The target was the ribosomal protein S18 acetylase RimI-like enzyme from Bacteroidota.

Target sequence: MDIRKATPADLPQIKILYSLLFEQLANYEPDYLQPALQDEAFLQQVVAAADNFVAFIYTIDGEAKGFAIAKLEESPPYNCFVPLKCMYLMDIVVDQNMRGKGIGKALIDRIKQWAKEQEADYLELSVLAKNTLAEALYLREGFETFSKSMRMKIK

Starting binder: MLNEEEQKSLKKALIFQGYRKLERHRQKIFLMLHGGGDEDMSPEEREKSVIEYYSELFRKFVESSGLNEEFKEEALREFLEILKEIVEELKNQ

Predicted starting complex, target first:
Amino acid sequence: MDIRKATPADLPQIKILYSLLFEQLANYEPDYLQPALQDEAFLQQVVAAADNFVAFIYTIDGEAKGFAIAKLEESPPYNCFVPLKCMYLMDIVVDQNMRGKGIGKALIDRIKQWAKEQEADYLELSVLAKNTLAEALYLREGFETFSKSMRMKIK
Amino acid sequence: MLNEEEQKSLKKALIFQGYRKLERHRQKIFLMLHGGGDEDMSPEEREKSVIEYYSELFRKFVESSGLNEEFKEEALREFLEILKEIVEELKNQ
Repeated sequence: MDIRKATPADLPQIKILYSLLFEQLANYEPDYLQPALQDEAFLQQVVAAADNFVAFIYTIDGEAKGFAIAKLEESPPYNCFVPLKCMYLMDIVVDQNMRGKGIGKALIDRIKQWAKEQEADYLELSVLAKNTLAEALYLREGFETFSKSMRMKIK
Repeated sequence: MLNEEEQKSLKKALIFQGYRKLERHRQKIFLMLHGGGDEDMSPEEREKSVIEYYSELFRKFVESSGLNEEFKEEALREFLEILKEIVEELKNQ
């Protein structure tokens, strides 16, 4: 399998994939989001595994076709929260020309494996309601909806 | 070593990631402010506790970054302002 931890040498290709992600998100929610570029210095901290980050990259012949970034977090130390470890899947990107080839599932499987290695109690993510293809993938992969964020325009 | 322009860019990115975490945690923060903690805590003590908790998490996040100390201090101050605004909003609900 061509999935491995990302390194600083991967950053140019990761930045390209990230710009596609931001463009996709803006297409789903143009009233609230717009195309953007991810900061390279931030990505350098992520691939250095600072602050419990991990980044996995899917490559074919040295070309990046997708990546996933996750972070290990703990419940706040308050009585109303069960003390748990959460692996938060912050971003997952698959090259649009490579969709339908199992890359998203492969990246999620690698994150599941990493979560087990880190002794996380659960995985968590957020997905835009209009991104029904991603939501369908997550449901097939065993995620379930546990919360909804809702908004209403006033003007 | 990052130059000044790169330091400013990294600072903004780190603050944005901290803000994203606060947005994900709005319901948790509400519970912490309104009864999820020690029953003997006053509302002021709960507010202080929430601010200290998220500030410390952000400090650890910033300490692992490539920012120099001046930009780390700026990041902490700017994040604290955002945190206080969110806490003020949620404590009054």

All structures and binding outcomes here were predicted by computer, and none was measured experimentally.

## Mutant 1

The first mutant changed R to W at position 24 and S to W at position 64 of the starting binder, the initial baseline. R24, in the binder's first helix, formed a salt bridge with target E73 and lay against target Y88. S64, in the second helix, grazed target Q45, A50 and D51.

The predicted effect was negative, and the mutant could not be placed reliably on the target. Tryptophan cannot replace arginine's charge pairing, though added bulk at either site could also have been responsible.

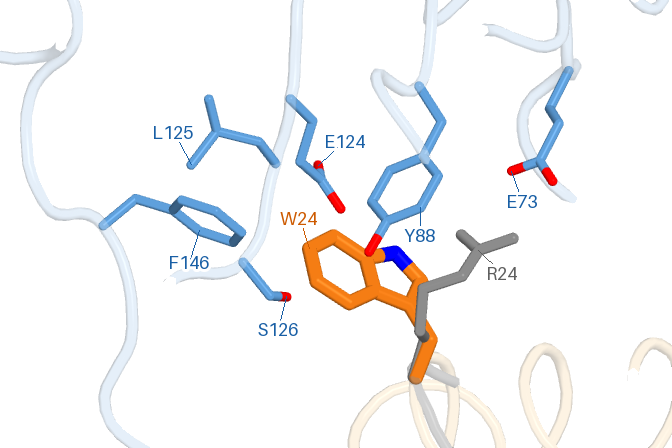
R to W at position 24, overlaid on the baseline pose near target E73 and Y88, with the old side chain gray, the new one orange and target residues blue. In every panel, a dashed line is a polar contact in that particular model; a bond that most other predictions lack is treated as absent in the text.

## Mutant 2

Next came M to N at position 32 and K to E at position 60. M32 nestled against target P76, Y78 and F81, while K60 had no lasting partner.

The predicted effect was neutral, so the baseline stayed. N32 touched only Y78, E60 stayed free, and binder S49 and V50 lost their hydrogen bonds to Y78. New packing elsewhere, including binder K28 against target P76, may have compensated.

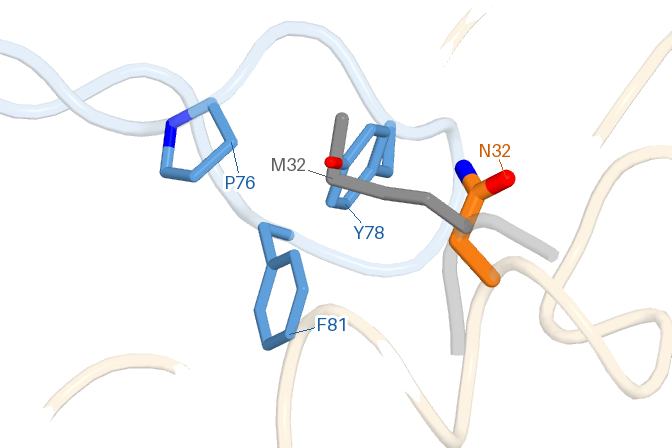
M to N at position 32, beside target P76, Y78 and F81.

## Mutant 3

This mutant combined R to I at position 24 with Y to K at position 53. R24 paired with target E73, and Y53, in the second helix, rested on target P76 and P77.

No dependable complex emerged, and the predicted effect was negative. Aromatic rings stack well on proline, so the pair probably sacrificed useful packing as well as a salt bridge.

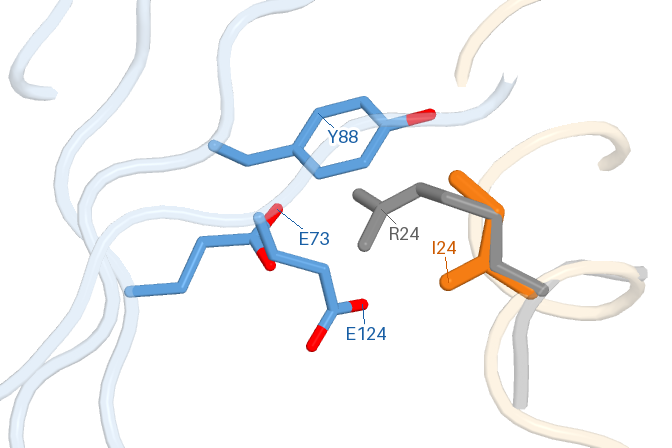
R to I at position 24, overlaid on the baseline pose near target E73, Y88 and E124.

## Mutant 4

The mutations were R to F at position 20 and R to M at position 24. R20 brushed target M90 and D91, one helical turn from R24 and its bridge to target E73.

The predicted effect was negative, with the binding mode left uncertain. Removing two positive charges plausibly made this face a poor match for the acidic side chains opposite.

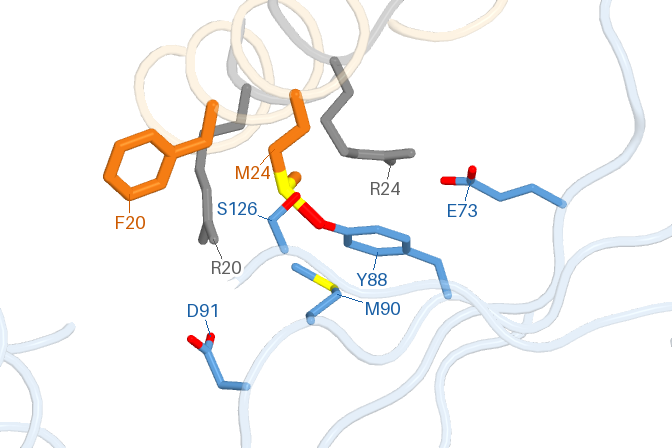
R to F at position 20 and R to M at position 24, near target E73, Y88, M90 and D91.

## Mutant 5

Three mutations ran along the first helix: R to W at position 24, K to M at position 28 and M to E at position 32. R24 met target E73 and Y88, K28 leaned on target F81, and M32 covered target P76, Y78 and F81.

Together they had a negative predicted effect and gave no trustworthy placement. Besides the missing arginine, a carboxylate facing a hydrophobic patch may have been costly.

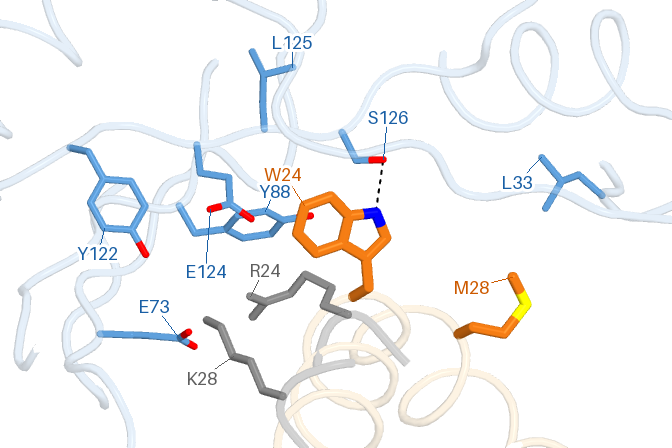
R to W at position 24 and K to M at position 28, with target E73, Y88 and Y122.

## Mutant 6

Here the changes were K to D at position 21 and F to N at position 61. K21 formed a salt bridge with target E73, and F61 lay against target D51 and F53.

The predicted effect was neutral, and neither mutation was kept. D21 sat near the like-charged E73 but found a salt bridge with target K71, while N61 hydrogen-bonded to D51. Replacement partners apparently offset the losses.

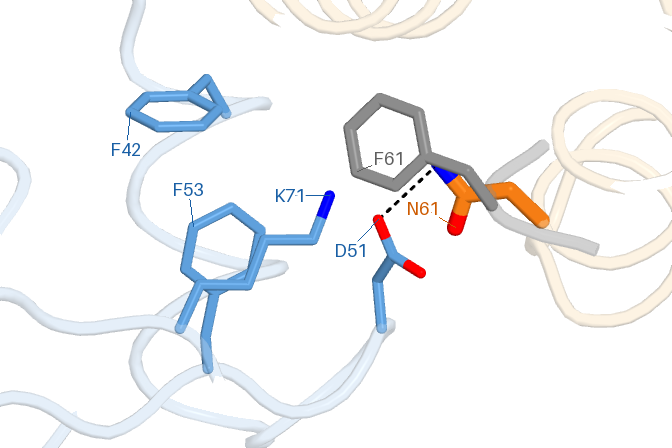
F to N at position 61, near target F42, D51 and F53.

## Mutant 7

R to N at position 24 came with D to T at position 38. R24 reached target E73 and Y88, whereas D38, in a binder loop, only skimmed target N79.

For this pair the predicted effect was negative, and docking became unreliable. Asparagine is polar but short and uncharged, which suggested that polarity alone could not replace arginine.

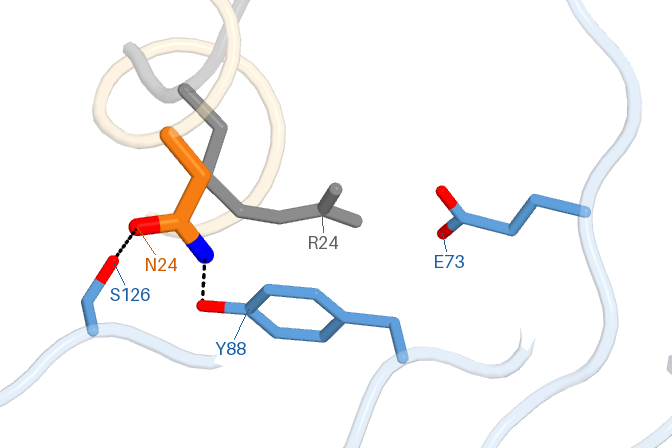
R to N at position 24, with target E73, Y88 and S126.

## Mutant 8

This mutant carried K to Y at position 21 and R to L at position 24. Both original residues formed salt bridges with target E73.

The predicted effect was negative, with no convincing arrangement of the two proteins. E73 had lost both charged partners. Since mutant 6 had tolerated losing K21, R24 seemed the more important one.

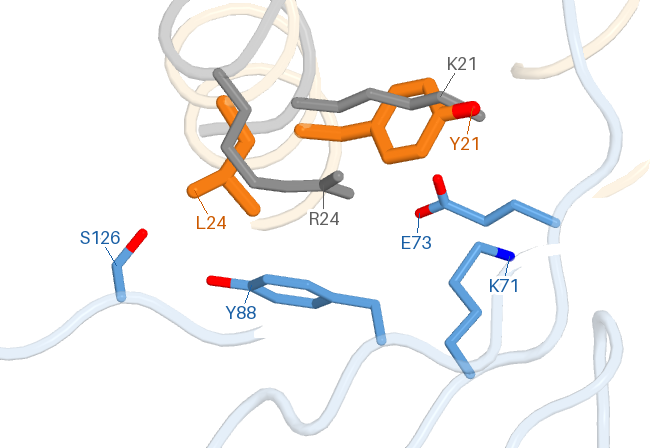
K to Y at position 21 and R to L at position 24, near target K71, E73 and Y88.

## Mutant 9

The mutations were L to I at position 14, Q to L at position 17 and Y to W at position 54. L14 had no regular partner, Q17 lay against target F42, and Y54 grazed target P76.

A negative predicted effect followed, and the binder's position was unresolved. The old contacts did not explain why, since leucine might have seemed a natural neighbor for F42.

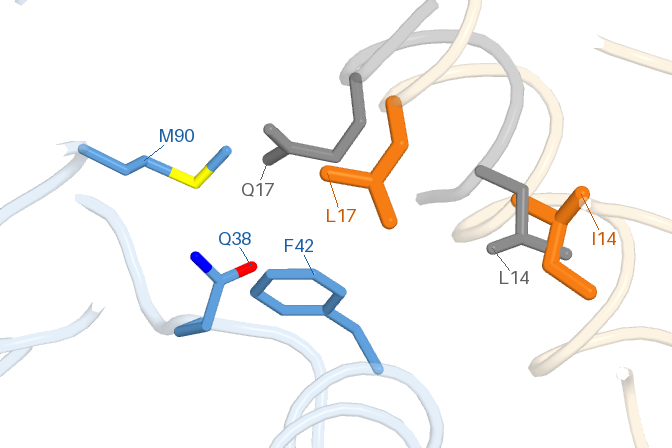
L to I at position 14 and Q to L at position 17, near target Q38, F42 and M90.

## Mutant 10

A to L at position 13 was paired with R to L at position 20. A13 fitted against target D39 and F42, and R20 lightly touched target M90 and D91.

The predicted effect was negative, and no credible complex formed. Leucine may have crowded the space alanine occupied, or the lost charge near D91 may have mattered.

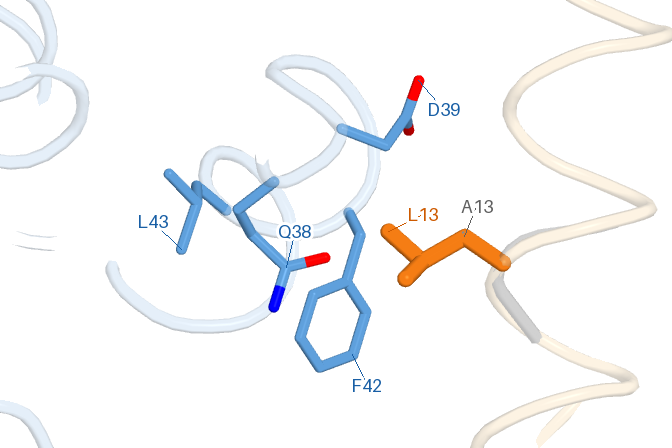
A to L at position 13, overlaid on the baseline pose near target Q38, D39 and F42.

## Mutant 11

This mutant joined A to I at position 13 with R to Y at position 24. A13 adjoined target D39 and F42, and R24 contacted target E73 and Y88.

The combination had a negative predicted effect, leaving the pose in doubt. Crowding at position 13 and loss of the salt bridge were both plausible causes.

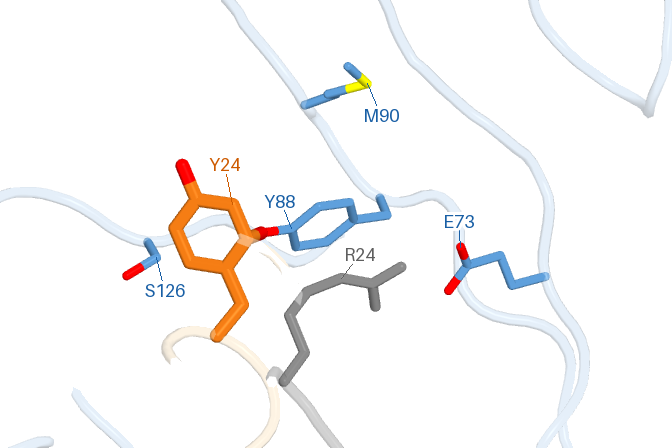
R to Y at position 24, with target E73, Y88 and M90.

## Mutant 12

The binder changed from L to H at position 10 and from E to D at position 39. L10, early in the first helix, touched target A41. Binder E39, in a loop, had no consistent contact.

The predicted effect was strongly positive, and this mutant became the baseline. H10 kept the A41 contact, lay against target D39 and hydrogen-bonded to it, while the binder's own D39 stayed free. Binder F61 and S64 also gained hydrogen bonds to target Q45. Histidine's ability to donate a hydrogen bond to a carboxylate was the likelier explanation, although it was not tested alone.

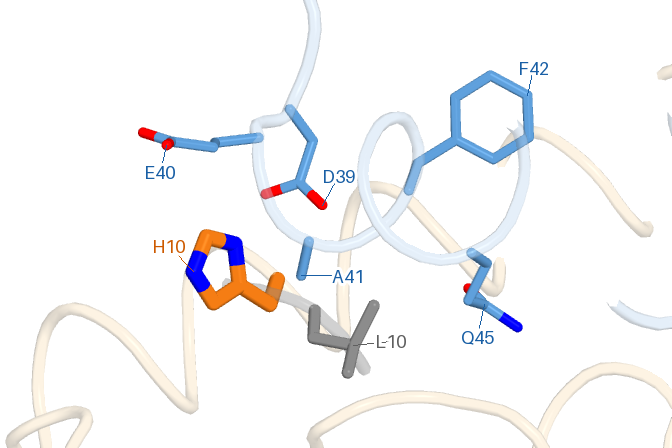
L to H at position 10, beside target D39, A41 and F42.

## Mutant 13

Next were H to E at position 10 and S to I at position 64. H10 hydrogen-bonded to target D39, and S64 to target Q45.

The predicted effect was strongly negative, and the placement became unreliable. Glutamate would probably repel D39, and isoleucine has no hydroxyl to offer Q45.

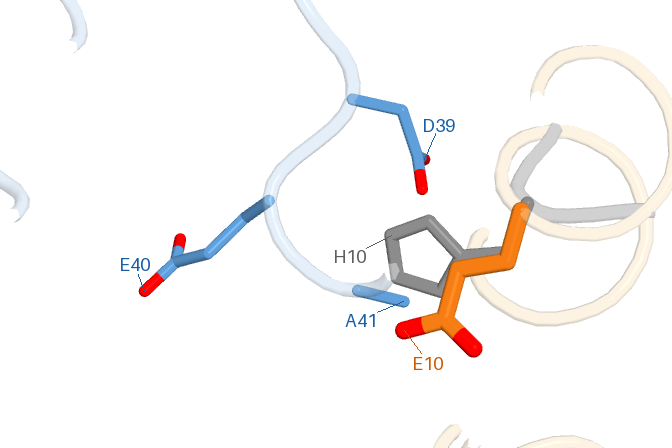
H to E at position 10, overlaid on the baseline pose near target D39, E40 and A41.

## Mutant 14

This mutant introduced K to Y at position 12, in the first helix, and G to S at position 66, in a loop. Neither original residue held a persistent target contact.

The predicted effect was positive, and both mutations entered the baseline. The binder shifted, with Y12 lying against target F22, Q34 and A36 and hydrogen-bonding to the Q34 backbone. S66 hydrogen-bonded to target D39 and the backbone of target A41. Binder A13 left D39 and now met target F22 and Q38, while binder H10 lost A41. Both new residues plausibly helped by turning idle positions into anchors.

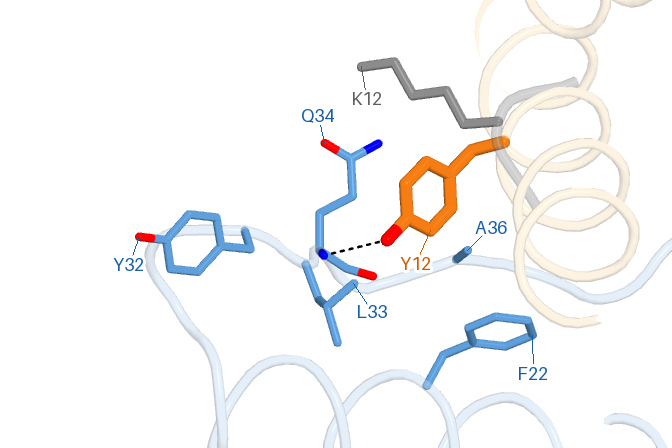
K to Y at position 12, with the old binder overlaid on the new pose near target F22, Q34 and A36.

## Mutant 15

R to K at position 20 accompanied G to Q at position 37. In this baseline, R20 formed a salt bridge with target D91 and a hydrogen bond to the backbone of target M90. G37, in a loop, skimmed target N79.

The predicted effect was negative. K20 kept the same interactions and Q37 still only grazed N79, so the contacts offered no explanation.

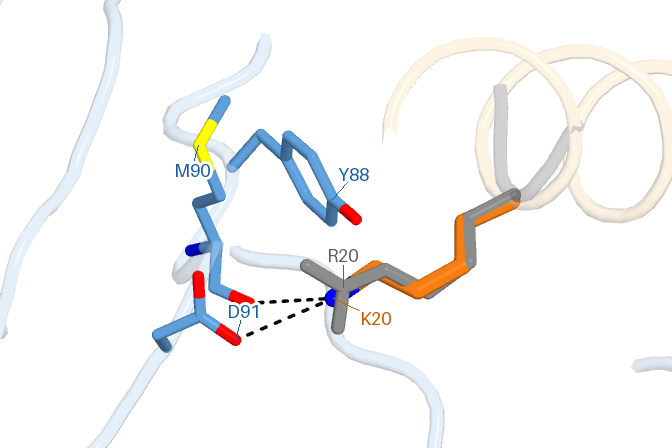
R to K at position 20, beside target Y88, M90 and D91.

## Mutant 16

The mutations were L to I at position 14, I to V at position 15 and F to L at position 61. L14 now rested against target D39 and F61 against target F42, while I15 had no stable partner.

Their predicted effect was positive, and all three joined the baseline. I14 and L61 kept the same partners, and V15 remained free. A subtly better fit was possible, but the contacts did not reveal the cause.

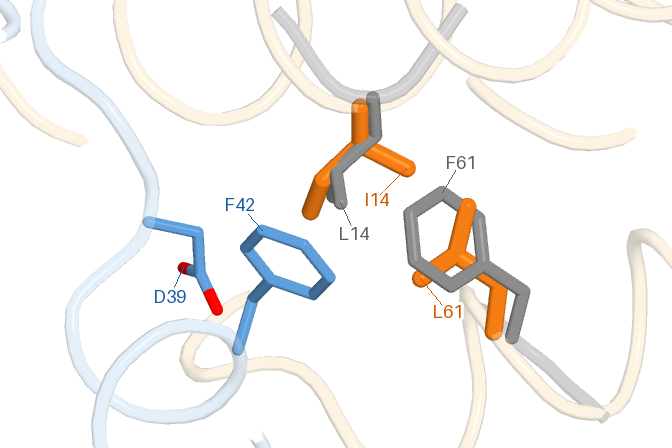
L to I at position 14 and F to L at position 61, with target D39 and F42.

## Mutant 17

This mutant combined A to L at position 13 with I to H at position 14. A13 sat against target F22 and Q38, and I14 against target D39.

Here the predicted effect was strongly negative. L13 additionally reached target A36, and H14 hydrogen-bonded to D39. However, binder H10 traded its D39 hydrogen bond for one to the target L37 backbone, and binder Y12 and F16 lost target F22. Leucine may have pushed these aromatics away, while H14 may have competed with H10.

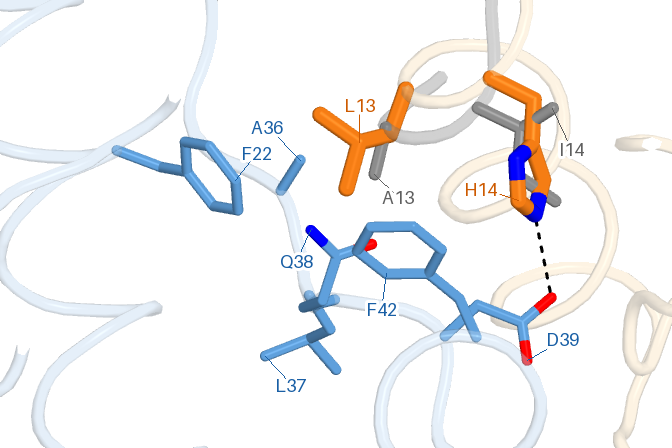
A to L at position 13 and I to H at position 14, near target F22, A36, Q38 and D39.

## Mutant 18

The changes were H to F at position 25, L to K at position 31 and S to N at position 65. H25 grazed target E73, L31 lay against target F81, and S65 brushed target D39 and A41.

The predicted effect was strongly negative, with no well-defined complex. Replacing leucine with a charged residue beside F81 was a plausible cause, though the other mutations could have contributed.

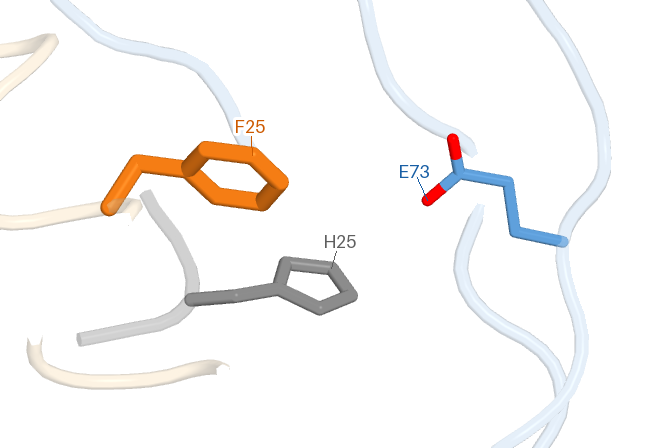
H to F at position 25, overlaid on the baseline pose near target E73.

## The resulting design

Mutant 16 was the best overall, with a confidently modelled interface and a strongly positive predicted effect relative to the start. It carried H10, Y12, I14, V15, D39, L61 and S66.

Final binder: MLNEEEQKSHKYAIVFQGYRKLERHRQKIFLMLHGGGDDDMSPEEREKSVIEYYSELFRKLVESSSLNEEFKEEALREFLEILKEIVEELKNQ

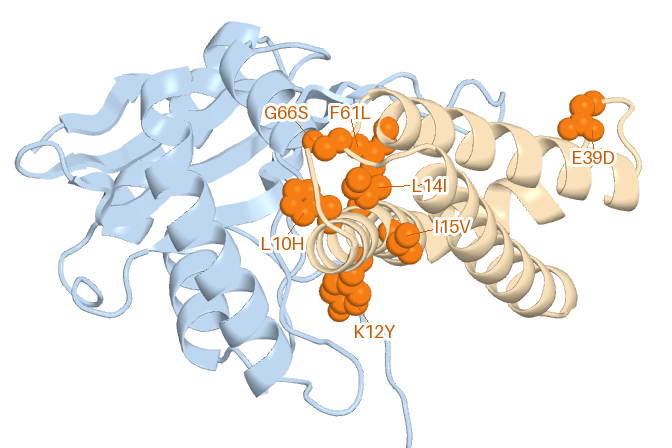
The final complex, with the target pale blue, the binder pale orange and the side chains that differ from the start as orange spheres.

The predictions favored a first helix that matched several kinds of target surface, although mutations always came in groups and individual roles remained inferences. Around target D39, they favored hydrogen-bond donors, with binder H10 and loop residue S66. Around target F22, they favored aromatic Y12 and F16 flanking a small A13. Nearby, binder I14 lay against target D39, and binder Q17 and L61 against target F42.

Along the middle of the helix, the predictions favored long, positive side chains, with R20 facing target D91 and R24 facing target E73 and Y88. Every mutant lacking R24 fared worse, whereas K21 appeared replaceable. At the target loop containing P76, P77, Y78 and F81, the best design used nonpolar packing from binder L31, M32 and Y53, although N32 had been tolerated.

The changes to avoid, on these predictions, were removing either arginine, enlarging position 13, placing an acid at position 10, and putting charges at positions 31, 32 or 53 against that loop.